Scientist: The target is a response regulatory domain-containing protein from Acidobacteriota.

Target sequence: MSANGENRVTIFLVEEDDETRRPLVRNLRGDGYHVIIALDEEDALERVGGGGVSADLVLVNLVGKSAEEALVTGRRIRVHAKCDGHTPVVIVADKYGEDVEGTEANVGGNDWVLYLGEEPNQLRNLLARLLHRNGGR

Starting binder: PRTERELAEKAVEIYRLIGEPPERPDYEALLEEALSQFPEVQRIVAEGGEERFRRLLEEEARR

The predicted pose of the binder on its target:
């Protein structure tokens, strides 16, 4: 049964940058996702700490953190959230060289690091692939 | 206060993250998004600087 409209696919988003968070959330919701929003690691862990939160994907974009640090955060969220251990974790990388722009890397299990390049829709396409959805309209 | 170039850099960064469908010109979509997100861009456009700022967006997007 399609999740479009009802019983929507849920993304747990950690986005520290105020200027990025608003348009990112709007875009994800416009793609039909239910979005749970955390402002940083502390906020995220507080939200999942009671075990009553579930998500189909954990998306982490942390300012000034390495991909490794952000990955630790994403994995902690998955462990404490009410979701299965195969739930994808996606890290948006902060700084990287031209040789990886426009790619994504699996870094163990179902954990991914996204290296944005010039092409639009990299995140949208990765999310759709990991969540087994056709692109939106 | 941030410069127009710094604003353009930030707007392009956000656009790359959220992306627009390929059927639209990239810098038209960039300008629309920047207008909705940044009061500074709204002021630039109100003061007659839209074409200048659009060029900065185009330059940054092609980086």
């Amino acid at each position: 049964m399609s999740a479009n409209g009802e019983n929507r696919v849920t993304i747990f988003l950690v986005e520290e940058d105020d200027e990025t968070r608003r348009p990112l959330v709007r875009n994800l919701r416009g793609d039909g996702y239910h979005v749970i929003i955390a402002l940083d690691e502390e906020d995220a862990l507080e939200r999942v700490g009671g075990g009553g939160v579930s998500a189909d994907l954990v998306l982490v974009n942390l300012v000034g953190k390495s991909a490794e640090e952000a990955l630790v955060t994403g994995r902690r969220i998955r462990v404490h959230a009410k979701c299965d251990g195969h739930t994808p974790v996606v890290i948006v990388a902060d700084k990287y060289g031209e040789d990886v722009e426009g790619t994504e890397a699996n870094v163990g299990g179902n954990d991914w690091v996204l290296y944005l390049g010039e092409e639009p829709n990299q995140l949208r396409n990765l999310l759709a692939r990991l969540l087994h959805r056709n692109g939106g309209r | 206060p941030r410069t127009e170039r710094e604003l353009a850099e930030k707007a392009v960064e956000i656009y790359r993250l959220i992306g627009e469908p390929p059927e639209r010109p990239d810098y038209e979509a960039l300008l629309e998004e920047a207008l909705s997100q940044f009061p500074e861009v709204q002021r630039i456009v109100a003061e007659g600087g839209e074409e200048r700022f659009r060029r900065l967006l185009e330059e940054e997007a092609r980086r």

Colleague: All structures and outcomes here come from computation, not measurement.

Scientist: Would the binder bind better or worse after E20S?

Colleague: Better, by prediction. In a binder loop, E20 only grazes target P120, N121 and R124. With serine, this position makes a backbone hydrogen bond to target N121, and binder I18 gains one to target R124. The smaller, neutral residue may let the loop settle closer. The edit is kept.

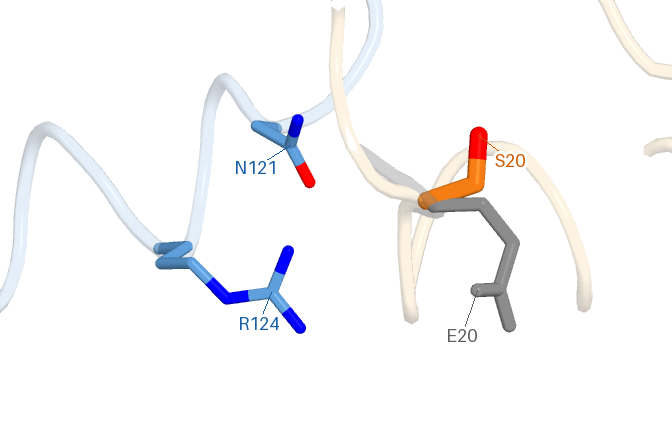
E20S beside target N121 and R124, with the old side chain gray, the new one orange and target residues blue. Only one of the repeated predictions is pictured each time, with dashes for its possible hydrogen bonds; the text goes by what most predictions agree on, which may be fewer bonds.

Scientist: Does the candidate with I18A, S20F, A29E and Q37E improve on the best design so far?

Colleague: No, predicted binding declines sharply, with no reliable placement on the target. Binder I18 in helix 1 and Q37 in helix 2 normally rest against target P23, while binder A29 has no steady contact. Lost packing or a bulky phenylalanine in the loop could be responsible, but the effects can't be separated.

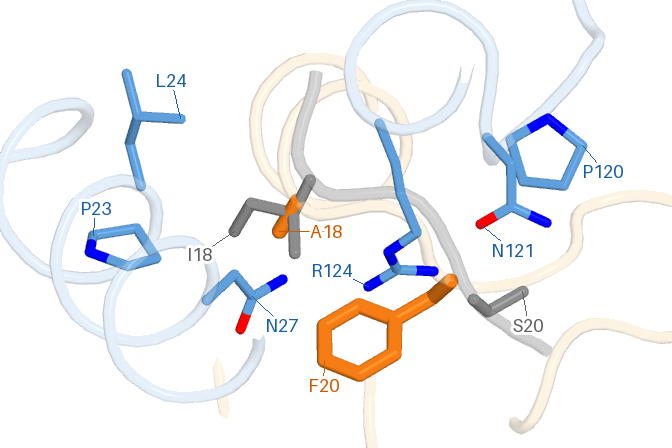
I18A and S20F with target P23, L24, N27, P120, N121 and R124.

Scientist: Should I expect R2L, I18D, S20F and Q37S to leave binding intact, or change it?

Colleague: Expect a large change for the worse. No convincing complex emerges. Leucine cannot keep binder R2's salt bridge to target E19, and I18D puts a charge where isoleucine meets the nonpolar ring of target P23. Both are plausible costs, as is S20F again.

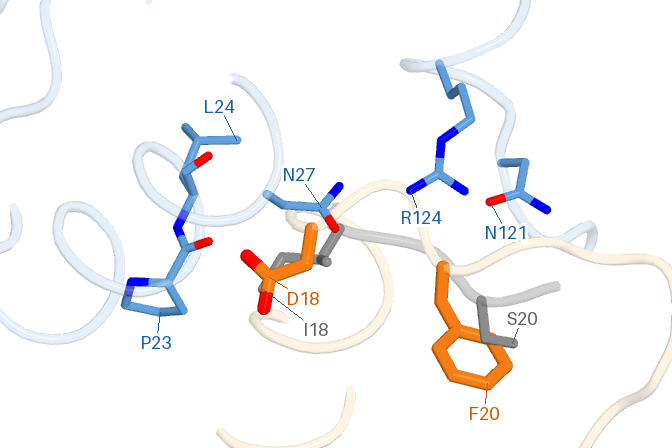
I18D and S20F laid onto the earlier design's pose, near target P23, L24, N27, N121 and R124.

Scientist: How do you rate S20E with L35E?

Colleague: Very harmful, most likely, leaving the bound arrangement uncertain. This candidate undoes the serine edit, so it amounts to the starting binder plus L35E. Binder L35, in helix 2, has no steady target contact, so a charge there may disturb the binder's own fold.

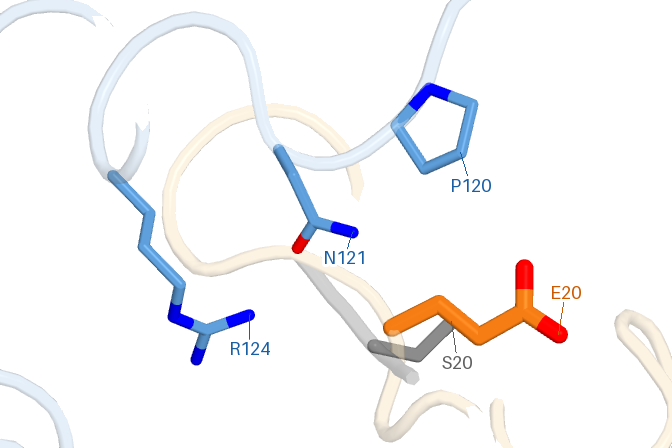
S20E beside target P120, N121 and R124.

Scientist: Does combining R2E, R16K, S20G and P22F help or hurt?

Colleague: It hurts badly in the prediction, which finds no dependable pose. R2E turns an attraction to target E19 into a likely repulsion. R16K alters a helix 1 residue lying against target E118, while S20G and P22F may loosen the binder's loop. No single edit can be blamed.

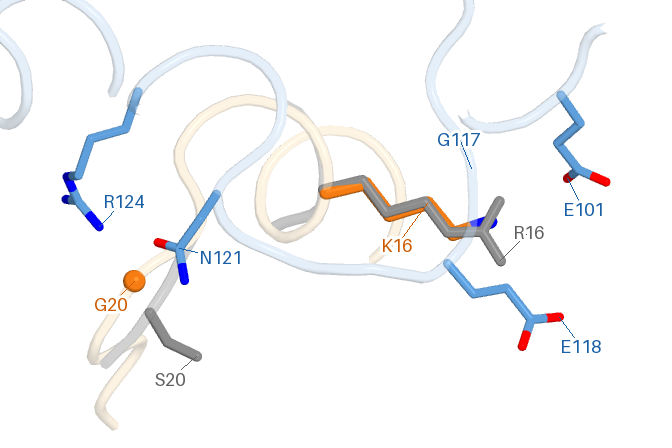
R16K and S20G with target E101, G117, E118, N121 and R124.

Scientist: Would binding be better or worse after R2M alone?

Colleague: Worse, according to the model. The salt bridge from binder loop residue R2 to target E19 gives way to a glancing contact. Methionine is long but uncharged, which suggests that the positive charge matters here.

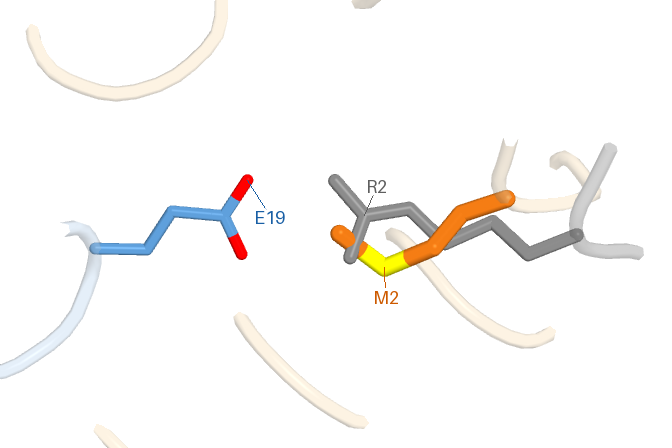
R2M beside target E19.

Scientist: Compared with the best design so far, do E13R and Q37N improve binding?

Colleague: Yes, predicted binding improves, and both carry forward. In helix 1, binder E13 has no steady partner, whereas R13 hydrogen-bonds to the backbone of target A93. Binder N37 keeps the packing against target P23. Binder K10 trades its hydrogen bond to target T20 for packing and a salt bridge with target E19, though binder E40 brings a like charge near that glutamate. Arginine plausibly suits this acidic surface, but neither edit appears alone.

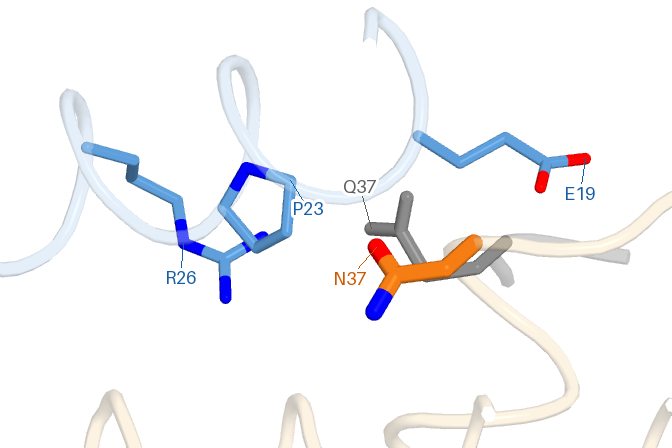
Q37N with target E19, P23 and R26.

Scientist: Should I expect I14R, R16Y, P22D and A61K to change binding?

Colleague: Yes, greatly for the worse, with no credible binding mode predicted. I14R puts a charge where helix 1 packs against target T20 and P23. R16Y removes an arginine that now pairs with target E101 and bonds to the backbone of target G117. These seem likelier culprits than the edits at binder P22 and A61, which only skim the target.

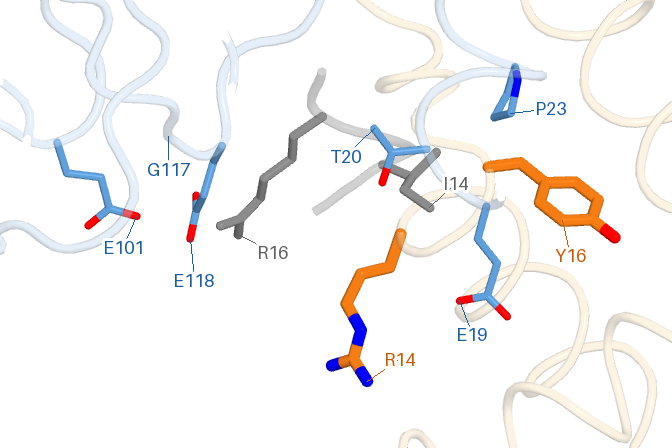
I14R and R16Y laid onto the earlier design's pose, near target E19, T20, P23, E101, G117 and E118.

Scientist: Rate R2A, K10I, N37D and R62Y as a modification.

Colleague: Most likely very harmful; the model cannot place this candidate with confidence. Binder R2 and K10 supply salt bridges to target E19, and K10 also to target D17. Removing both charges while adding aspartate at binder position 37 probably spoils the match to this acidic patch. Binder R62 has only a faint contact with target E118 to lose.

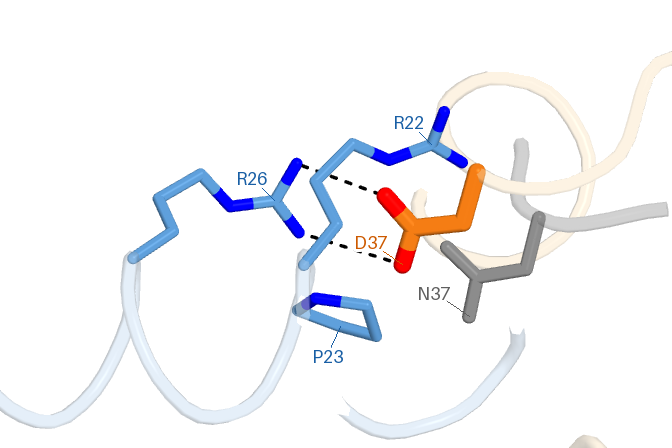
N37D with target R22, P23 and R26.

Scientist: Does A61Y help or hurt?

Colleague: Neither, as predicted binding is similar. In helix 4, alanine just brushes target E118, while tyrosine hydrogen-bonds to its backbone. Binder K10 loses its packing against target E19, perhaps offsetting that gain. The best design so far keeps alanine.

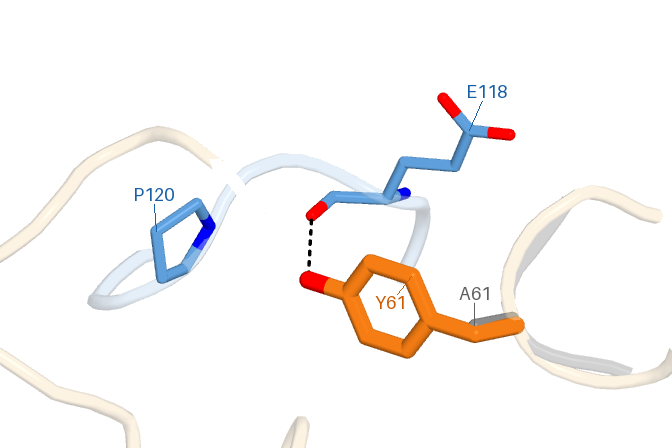
A61Y beside target E118 and P120.

Scientist: Does the candidate with K10R, I14L, N37H and R62K bind better than the best design so far?

Colleague: No, modelled binding declines. Binder R10 keeps the bridges to target D17 and E19, though not the packing on E19. Binder L14 and H37 still meet target P23, and binder K62 stays marginal. A salt bridge from binder E33 to target R26 disappears, which may contribute, but otherwise the contacts explain little.

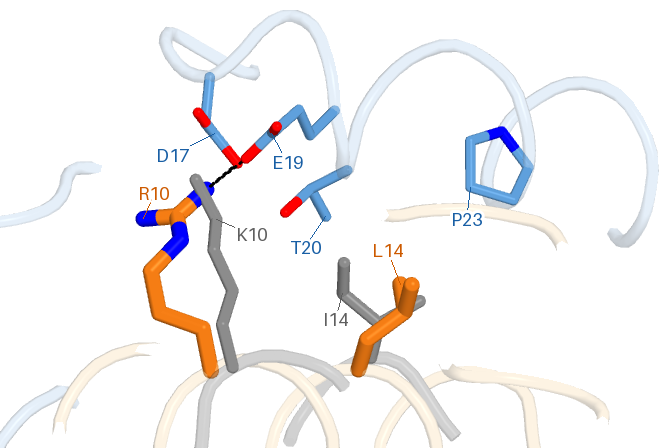
K10R and I14L with target D17, E19, T20 and P23.

Scientist: Would S20D leave binding intact, or change it?

Colleague: Change it for the worse, by prediction. The backbone hydrogen bond to target N121 survives, so the contacts don't explain the drop. Both aspartate and glutamate trail serine, suggesting that this loop position disfavors negative charge.

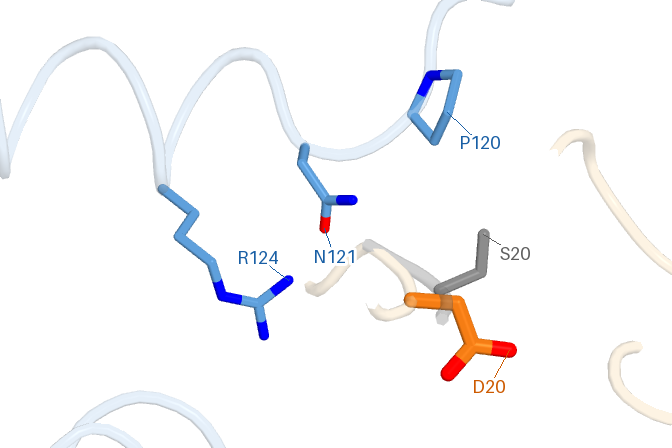
S20D beside target P120, N121 and R124.

Scientist: How would you rate R16K with I18V?

Colleague: Harmful, the prediction suggests. Lysine still touches target G117 but loses arginine's hydrogen bond there and its salt bridge to target E101. Valine keeps isoleucine's contacts with target P23, L24 and N27, although binder L17 loses touch with target L123. The lost arginine bonds seem the likelier cause.

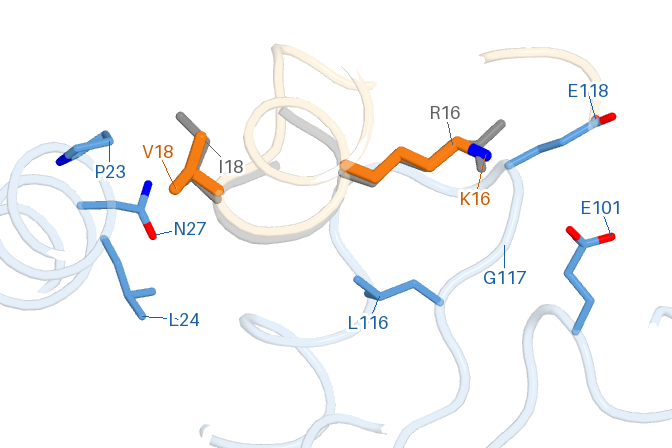
I18V and R16K with target P23, L24, N27, E101, L116, G117 and E118.

Scientist: Do I14Y, L17S, F38Y and R62H help or hurt?

Colleague: They hurt severely in the model, leaving no well-defined complex. Binder L17, in helix 1, normally nestles among target L24, V92, L116 and L123, a hydrophobic patch that small, polar serine should fill poorly. The tyrosines might also crowd target E19 and T20, so L17S is only a suspect.

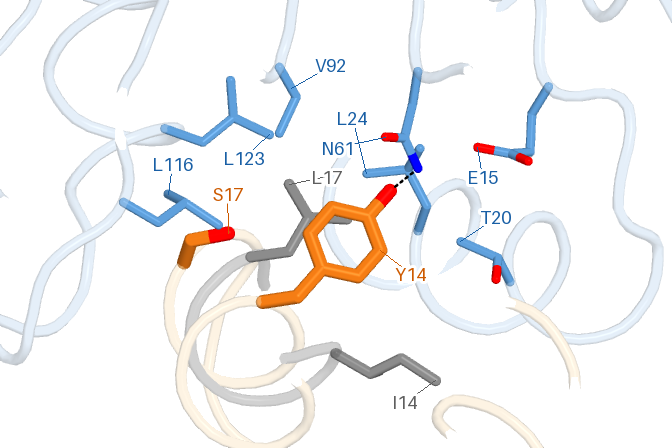
L17S and I14Y with target residues including T20, L24, V92, L116 and L123.

Scientist: Would the binder do better or worse after R2Y, I18S, F38R and R62H?

Colleague: Far worse, apparently, with no trustworthy pose predicted. Target E19 loses its arginine partner and the binder loop phenylalanine that rests against it. I18S also removes hydrophobic bulk from beside target P23 and L24. These losses may add up.

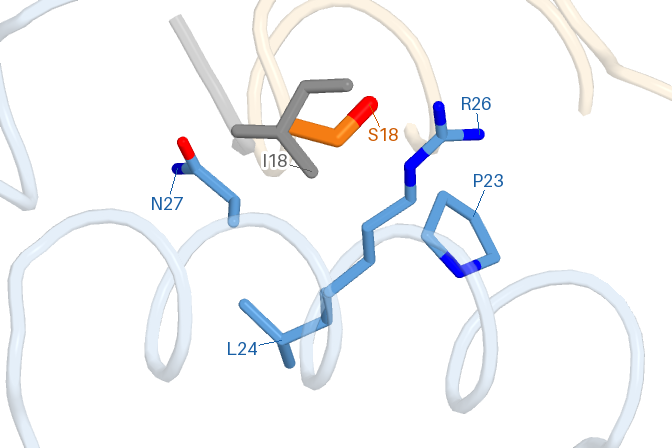
I18S with target P23, L24, R26 and N27.

Scientist: Do I18V, E23D, L30F and A61Y improve on the best design so far?

Colleague: Yes, computed binding improves, and all four are kept. Binder V18 still packs against target P23, L24 and N27, without the backbone bond to N27. Binder D23 in the loop, F30 in helix 2 and Y61 have no steady target contact. Elsewhere, binder S20 gains a backbone hydrogen bond to target R124, and binder N37 bonds to target E19's backbone. Binder I14 shifts from target P23 to E19, while binder K10 and L17 lose some packing. The binder may be seated a little differently, but no one edit earns the credit.

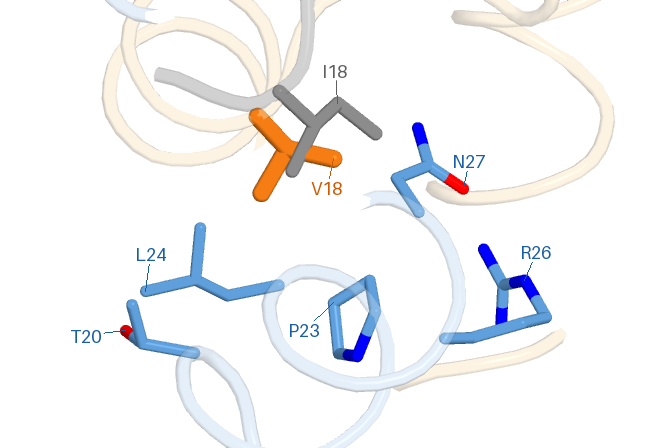
I18V with target T20, P23, L24, R26 and N27.

Scientist: Should I expect S36E and Q42R to leave binding intact?

Colleague: No, expect a change for the worse. These positions, in helices 2 and 3, have no steady target contact before or after. Yet binder R13 and N37 lose their hydrogen bonds to the backbones of target A93 and E19, and helix 1's packing shifts. The effect is presumably indirect.

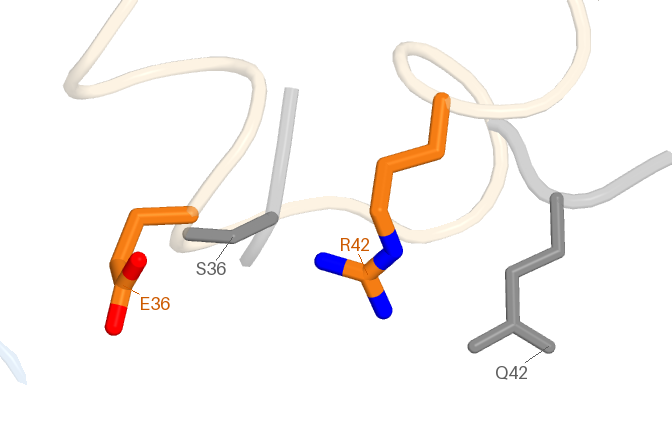
S36E and Q42R, with no target residue close enough to be drawn.

Scientist: Which design is best overall?

Colleague: The one with E13R, I18V, E20S, E23D, L30F, Q37N and A61Y, predicted to bind far better than the start.

Its sequence: PRTERELAEKAVRIYRLVGSPPDRPDYEAFLEEALSNFPEVQRIVAEGGEERFRRLLEEEYRR

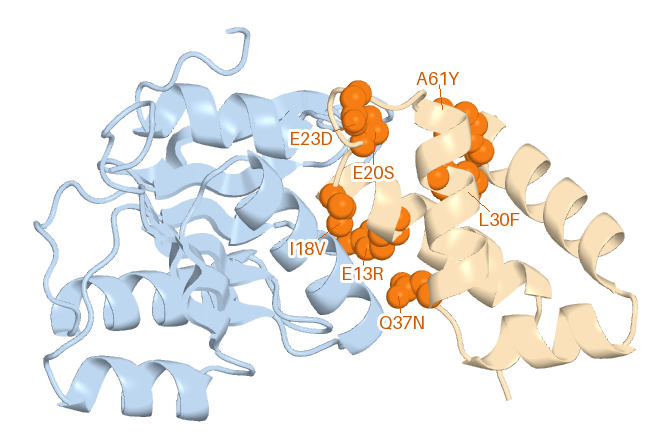
The whole final complex, with the target pale blue, the binder pale orange and side chains that differ from the start as orange spheres.

Scientist: What does this target want from a binder?

Colleague: The predictions favor a hydrophobic face on helix 1: binder I14 against target E19 and T20, binder L17 against target V92 and L116, and valine or isoleucine at binder position 18 against target P23, L24 and N27.

Around that face, they favor positive charges. Binder R2 pairs with target E19, binder K10 with target D17 and E19, and binder R13 with target D94, while binder R16 lies against target E118. Small, neutral S20 suits the binder's loop, and binder E33, N37 and F38 add a salt bridge, hydrogen bonds and packing along the target helix from E19 to R26.

They disfavor removing binder R2's charge or putting an acid at binder position 20. Polar or charged replacements on the hydrophobic face also look costly, though that evidence comes from combined edits. Even positions without target contacts deserve care, since candidates adding charges there fare worse in prediction.